The target is a GntR family transcriptional regulator from Eubacteriales.

Target sequence: MAFEEGVSIYLQVARMVEDDILAGRLGAEDPVPSTNAFARHFNINPATVAKGFALLVDEGIIYKRRGLGMFVTPQGREIVRGKRRRTFFETRIPALCAEARALGVEPAQFAAAVRNCMEQNGGEKI

Starting nanobody, numbered sequentially along its chain: QVKLEESGGGLVQAGGSLRLSCAASGRTDSIFAMGWFRQTPGKERELVAAIFIESGTTHYADSVKGRFTISRDNAKSTVYLQMNSLKPEDTAVYYCAARELFSSPEYWGPGTQVTVSS

Here is the predicted structure of the unmutated complex.
């Protein structure tokens, strides 16, 4: 497992936890992996993991139970979902459209490709 | 890689009890959560119970809450499902599953049949 270049490691740590929450692999009141377990699994500095977790705490996505570790808040999934939706529509979509225009992709062709792609997806996990 | 083996399934009368075991072998220190799913013919697998290995936190499907208990023996890398007050609708193939941290591969056992007769 490799972290993406050009993005701070602690931001990627936070994103990985958010991904599990969005996917439903971590639900409300579920334990988040400990800082040490996370750091050991990915061979990164525990302080970097703690910094990523602190962002999630500040945003109300996870919380600390004294002596027991970190847990997902009841509202954590909706907070993550709202944040990720805003970024998706405000940043990701415009950037993708700009690239499509630069490549000469016709709007109807682009829309059809997106529709087809979305109709092909599905699945669930524990 | 992780390998899972279930045991303890079988035929039991309604109201009876069974205890399922799932032994994990291989690289077991990477397991974050283990649990039990069940499947009846023509239906999707459903979660029955799960346990988070580090914290011991447990979850249960509403249909089994109060009747089933999931537990662990970390020294043996084994998870148990104690099934009490069994009903005919509990009849299914029961699968042990394990998950590593974050988008990591999931592991499944071959399954064990539980049949509850009236």
């Amino acid at each position: 497992m490799a972290f993406e270049e050009g993005v701070s490691i602690y931001l990627q740590v936070a994103r990985m936890v958010e991904d599990d929450i969005l996917a439903g692999r971590l639900g409300a009141e579920d334990p988040v992996p400990s800082t040490n377990a996370f750091a050991r699994h990915f061979n990164i500095n525990p302080a970097t993991v703690a910094k990523g977790f602190a962002l999630l705490v500040d945003e109300g996505i996870i919380y600390k139970r004294r002596g027991l570790g970190m847990f997902v808040t009841p509202q954590g999934r909706e907070i993550v979902r709202g944040k990720r939706r805003r970024t998706f529509f405000e940043t990701r979509i415009p950037a993708l459209c700009a690239e499509a225009r630069a490549l000469g992709v016709e709007p109807a062709q682009f829309a059809a490709a997106v529709r087809n792609c979305m109709e092909q997806n599905g699945g669930e996990k524990i | 890689q992780v390998k899972l083996e279930e045991s303890g399934g079988g035929l039991v009368q309604a109201g009876g009890s069974l205890r399922l075991s799932c032994a994990a072998s291989g690289r077991t220190d990477s397991i974050f959560a283990m649990g039990w799913f069940r499947q009846t013919p023509g239906k999707e697998r459903e979660l029955v119970a799960a346990i988070f290995i580090e914290s011991g936190t447990t979850h249960y499907a509403d249909s089994v809450k109060g009747r089933f208990t999931i537990s662990r023996d970390n020294a043996k890398s084994t998870v148990y499902l104690q099934m009490n007050s069994l009903k005919p609708e509990d009849t299914a193939v029961y699968y042990c599953a394990a998950r590593e941290l974050f988008s990591s591969p999931e592991y499944w056992g071959p399954g064990t049949q539980v049949t509850v007769s009236s």

Every structure and every effect on binding here is computed, reflecting a prediction model's judgment of the interface rather than a measurement.

The first round makes the substitution R99V in the binder's CDR3, and it is predicted to be strongly deleterious. R99 forms a salt bridge with target D20 and a hydrogen bond to the backbone of target R25. Valine can do neither, and the variant cannot be placed reliably on the target. These polar bonds appear to outweigh any repulsion between the two arginines.

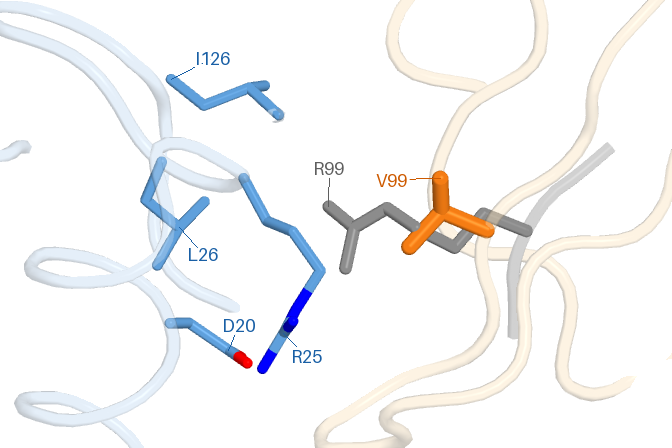
R99V near target D20, R25, L26 and I126, with the old side chain gray, the new one orange and target residues blue. These views use one predicted model apiece and draw its polar contacts as dashes; the text counts only contacts that most of the models share.

L101M, also in CDR3, is predicted to be beneficial. Leucine rests against target P33 and H41; methionine keeps both and also reaches A37, F38 and F42. Its longer, flexible side chain probably fits this largely nonpolar helical surface more fully. The variant becomes the template, the best design so far, on which further substitutions are made.

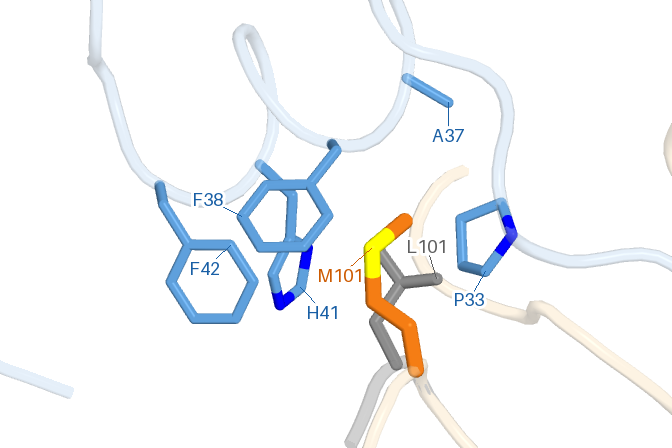
L101M beside target P33, A37, F38, H41 and F42.

Pairing F32K with E100H gives a strongly deleterious prediction. Binder F32, in CDR1, lies against target L26 and P33, whereas E100 only grazes target H41. No dependable binding mode emerges for the variant. Placing a charged lysine on a hydrophobic patch is the likelier cause, although the two effects are not separated.

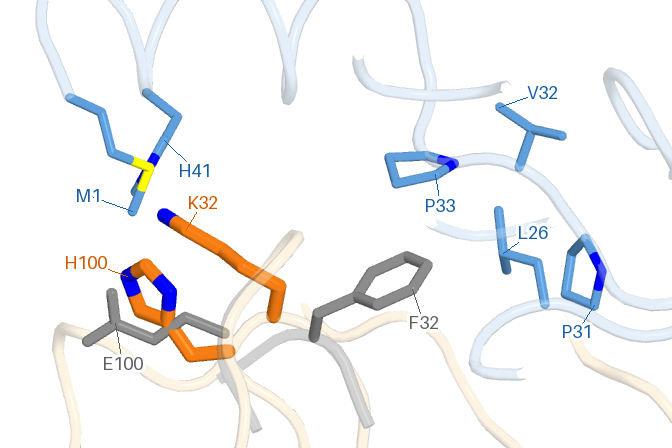
F32K and E100H with target L26, V32, P33 and H41.

Together, T57S and P105F are predicted to be beneficial, and both enter the template. Serine keeps threonine's contact with target P31, while binder position 105 has no lasting contact before or after. The contacts do not explain the gain.

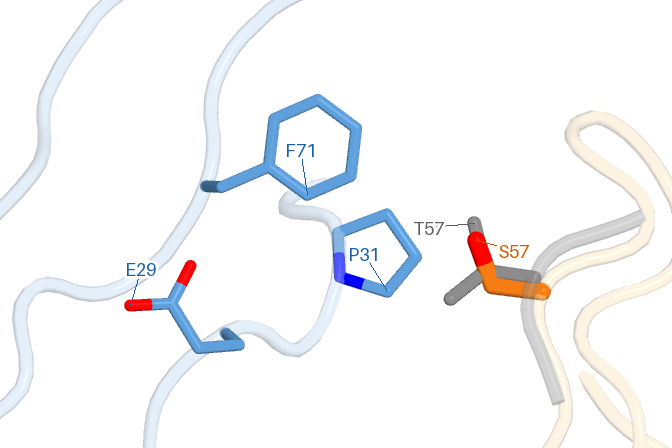
T57S near target E29, P31 and F71.

S104N is predicted to be neutral, so the template keeps serine. Both residues merely brush target R25, suggesting that one small, uncharged polar group serves as well as another at this edge of the interface.

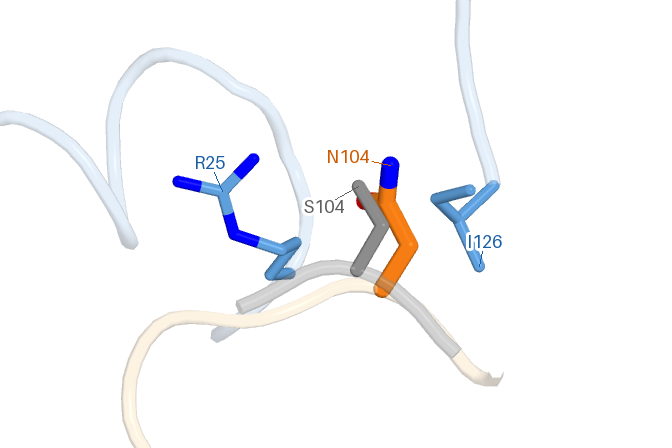
S104N beside target R25 and I126.

For F52V in CDR2, the predicted effect is strongly deleterious. The phenylalanine ring spans target L26, D30 and P31, and with valine the binder's placement becomes uncertain. A short, branched side chain presumably cannot cover the same surface, so hydrophobicity alone seems insufficient.

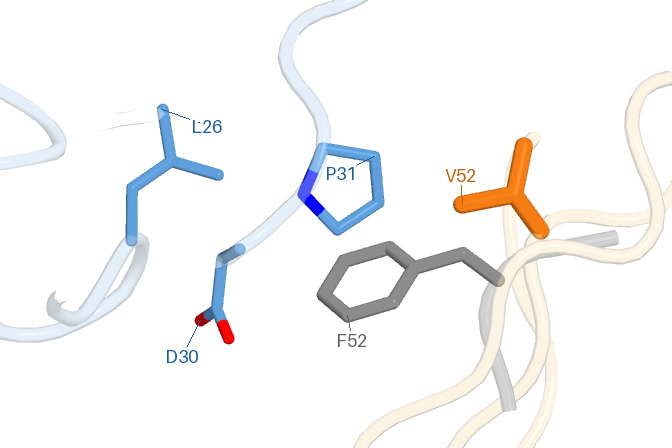
F52V with target L26, D30 and P31.

The next round combines S104D with E106Q and is predicted to be neutral. Aspartate turns a glancing contact with target R25 into a salt bridge, while neither residue at binder position 106 engages the target consistently. A new charge pair thus need not bring a net gain, and neither substitution is kept.

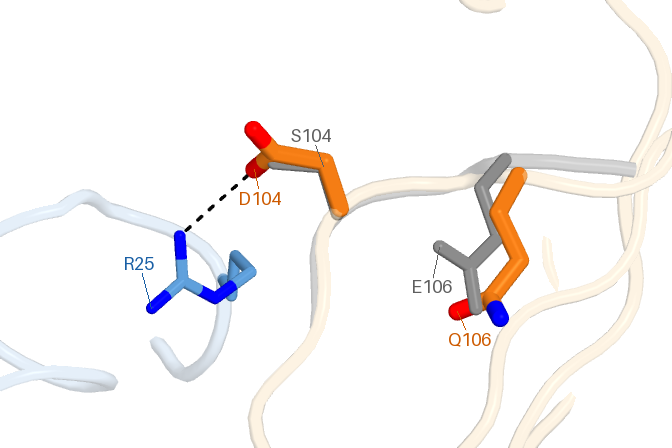
S104D and E106Q shown with target R25.

The double substitution F32I and F102I is predicted to be strongly deleterious. Binder F32 covers target L26, V32 and P33, and binder F102 nestles among target M16, V17, D20, P33, F38 and F42. The isoleucine variant yields no convincing complex. At least one site probably needs the size or flatness of an aromatic ring.

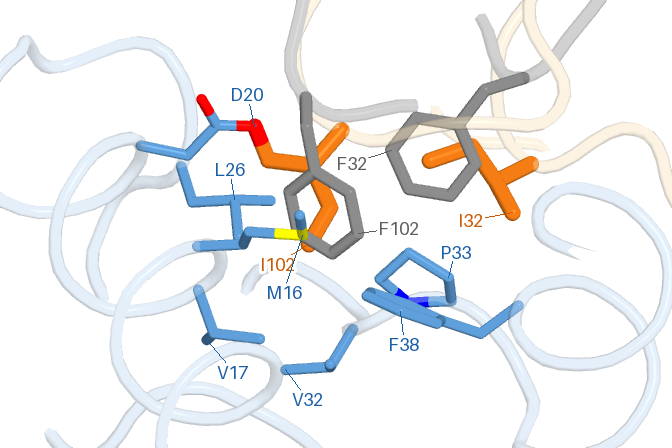
F32I and F102I among target M16, V17, D20, L26, V32, P33 and F38.

F52G with S55V is strongly deleterious in the prediction. Glycine gives up the ring's contacts with target L26, D30 and P31, while valine touches P31 as serine does. Elsewhere, binder E54 gains packing against target S34, but binder F32 parts from target L26. Given the result for F52V, the missing ring is the likely cause.

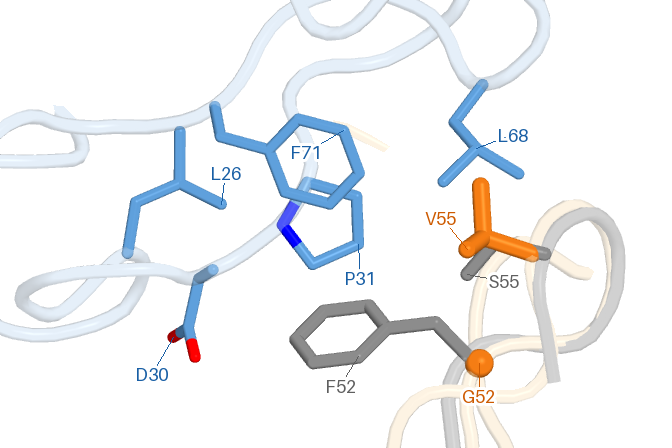
F52G and S55V near target L26, D30, P31, L68 and F71.

Introducing A33R and S104D is predicted to be beneficial, and the template takes both. D104 again forms a salt bridge with target R25, and binder R33 lightly touches that residue, where alanine makes no regular contact. The same bridge appears in the neutral round with E106Q, so it cannot simply be credited: R33 may contribute, or E106Q may have masked a benefit.

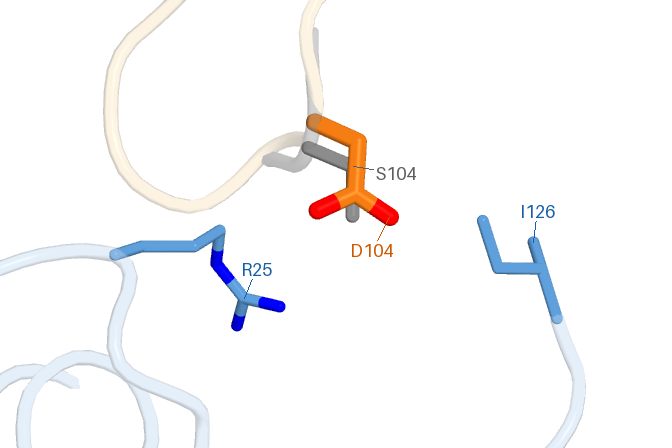
S104D beside target R25 and I126.

A strongly deleterious effect is predicted for M101Q with F102W. In the template, these neighbors share the hydrophobic surface around target P33, F38 and F42; once they are replaced, the model finds no trustworthy arrangement. Glutamine may be too polar, tryptophan too bulky, or both.

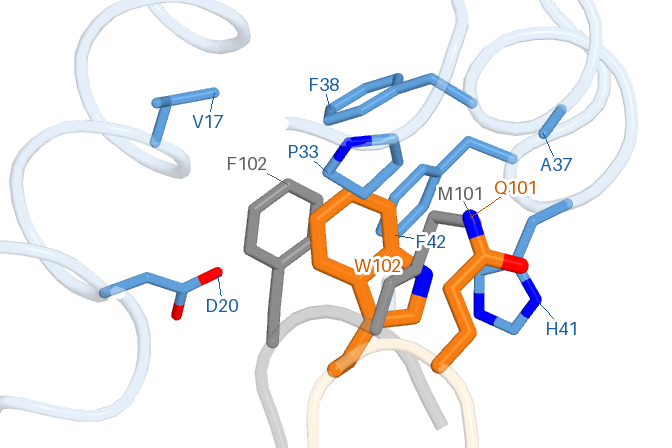
M101Q and F102W among target V17, D20, P33, F38, H41 and F42.

E54K and S103G, made together, are predicted to be strongly deleterious. E54 hydrogen-bonds to the backbone and side chain of target S34, an accepting role that lysine cannot fill. G103 gains a backbone hydrogen bond to target D20, which serine only skims. However, binder F32, S57 and M101 lose contact with target L26, P31 and F42, respectively, suggesting a wider loosening.

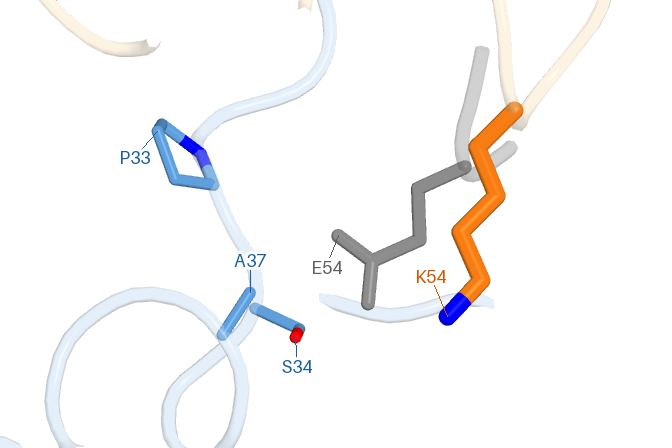
E54K near target P33, S34 and A37.

With R33P and F52L, the prediction is strongly deleterious. Binder R33 has only a faint contact with target R25, while F52 lies across target L26, D30 and P31. The variant has no well-defined bound position. Leucine may be a poor stand-in for the ring, and proline could also distort the CDR1 backbone.

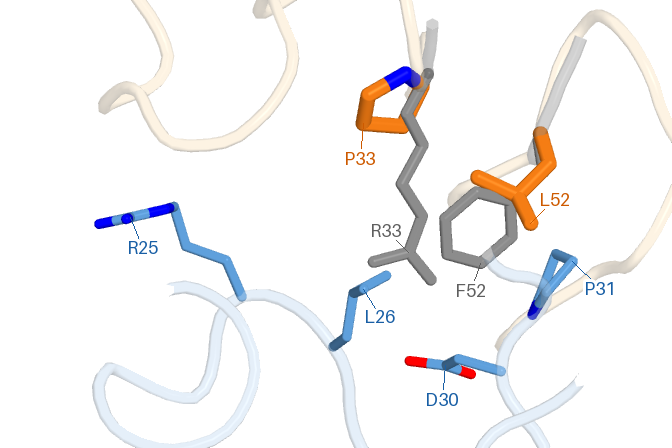
R33P and F52L, laid onto the template's pose, with target R25, L26, D30 and P31.

F52Y combined with S57L is predicted to be deleterious. Tyrosine retains target P31 and hydrogen-bonds to D30 but loses L26, while leucine reaches target F71 as well as P31. Meanwhile binder F32 leaves target L26, binder S55 leaves target P31, and binder R99 loses its salt bridge to target D20. The new contacts seem to come at the expense of the overall fit.

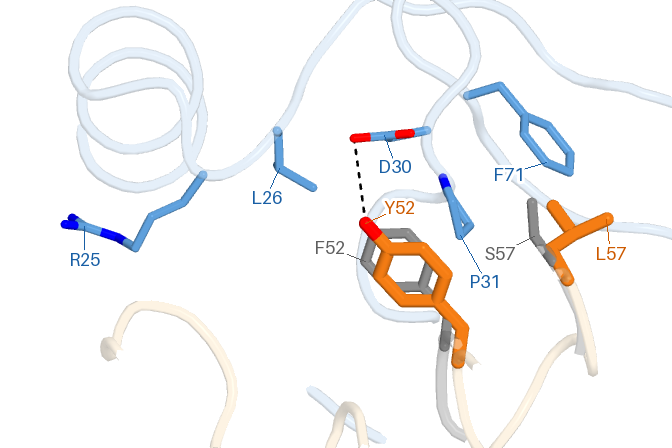
F52Y and S57L with target R25, L26, D30, P31 and F71.

The round pairing F52Q with D104Y is predicted to be strongly deleterious. It removes both the ring lying on target L26, D30 and P31 and the charge facing target R25, leaving the complex poorly determined. Judging from F52V, the first loss could be enough.

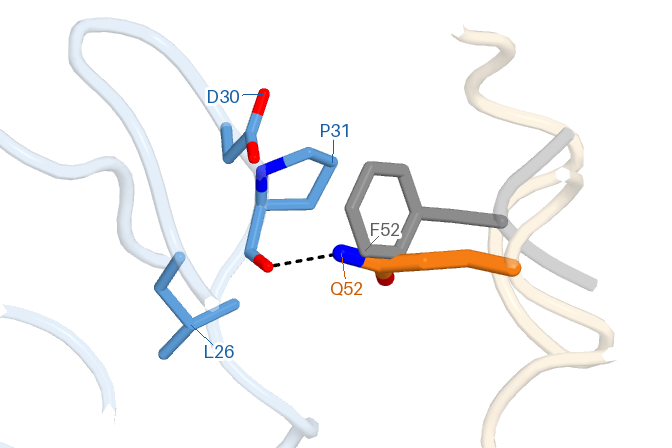
F52Q beside target L26, D30 and P31.

In CDR1, S30T is predicted to be neutral and is not carried forward. Threonine settles against target H41, which serine scarcely reaches, but this extra contact apparently adds little.

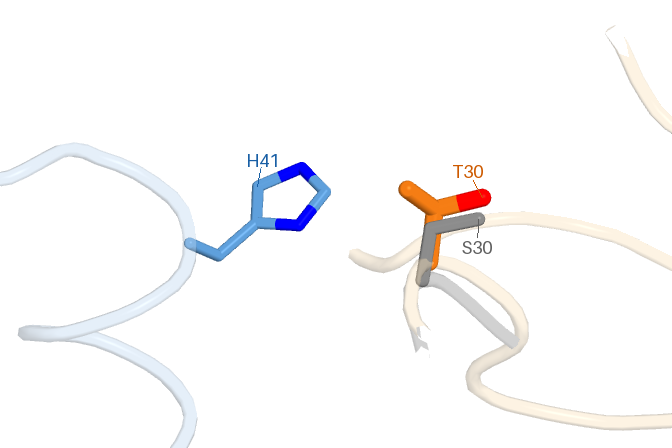
S30T next to target H41.

Substituting E54L and D104L is predicted to be strongly deleterious. Leucine can reproduce neither the hydrogen bonds from binder E54 to target S34 nor the salt bridge from binder D104 to target R25, and the variant cannot be positioned with confidence. At least one of these sites seems to need a polar side chain.

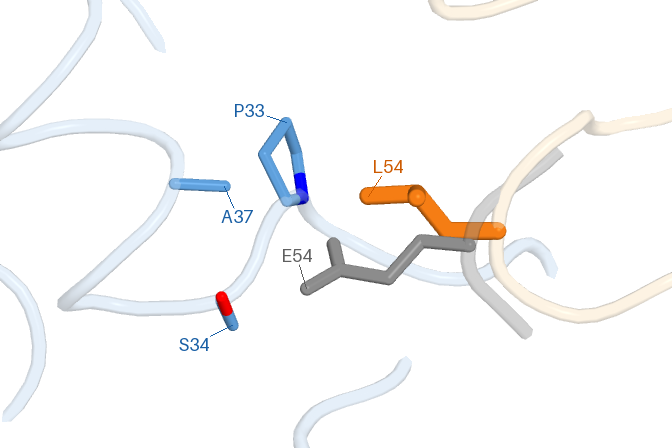
E54L near target P33, S34 and A37.

For E54T with S103E, the predicted effect is deleterious. Threonine loses the hydrogen bonds to target S34, perhaps because it is too short. Binder position 103 trades marginal contacts with target D20 and R25 for equally marginal ones with M1 and R25. Binder R99 also loses its bridge to target D20, possibly disturbed by the added negative charge.

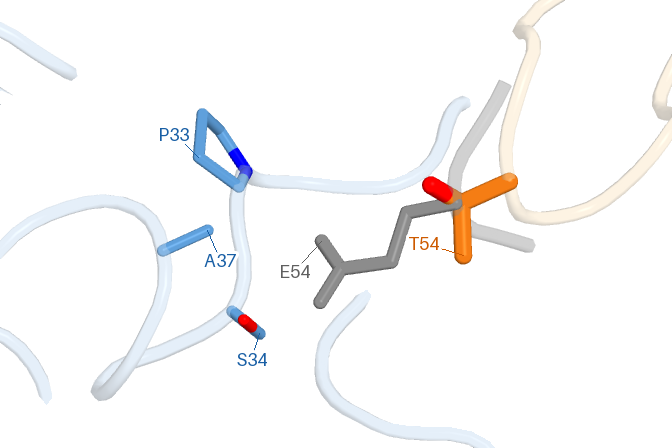
E54T with target P33, S34 and A37.

The best design overall carries A33R, T57S, L101M, S104D and P105F. It is predicted to be far better than the starting nanobody, and its interface is modelled with confidence.

Final sequence: QVKLEESGGGLVQAGGSLRLSCAASGRTDSIFRMGWFRQTPGKERELVAAIFIESGSTHYADSVKGRFTISRDNAKSTVYLQMNSLKPEDTAVYYCAAREMFSDFEYWGPGTQVTVSS

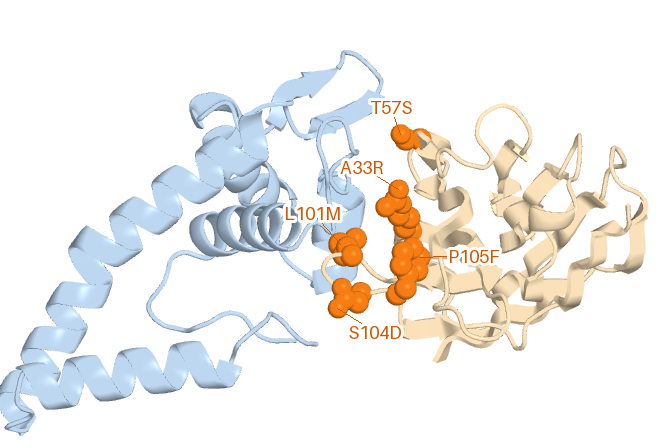
The final complex, with the target pale blue, the binder pale orange and side chains that differ from the start as orange spheres.

Against this target, the predictions favor a closely fitted hydrophobic core. On the binder, that means phenylalanine at 52 over target L26, D30 and P31, and methionine at 101 along the target helix bearing A37, F38, H41 and F42. Binder F32 and F102 complete the core around target P33, though the evidence for them comes from paired substitutions.

Around this core, the favored polar residues are arginine at binder 99, for target D20 and the R25 backbone, and glutamate at binder 54, for target S34. Aspartate at binder 104 complements target R25, but its predicted benefit appears only alongside A33R, just as T57S and P105F are supported only as a pair.

The predictions argue against shrinking or enlarging the core rings, putting charged or polar groups in the core, and removing the polar anchors. Conservative changes at binder 30 and 104 make little difference, and variants that gain a contact while losing established ones fare worse.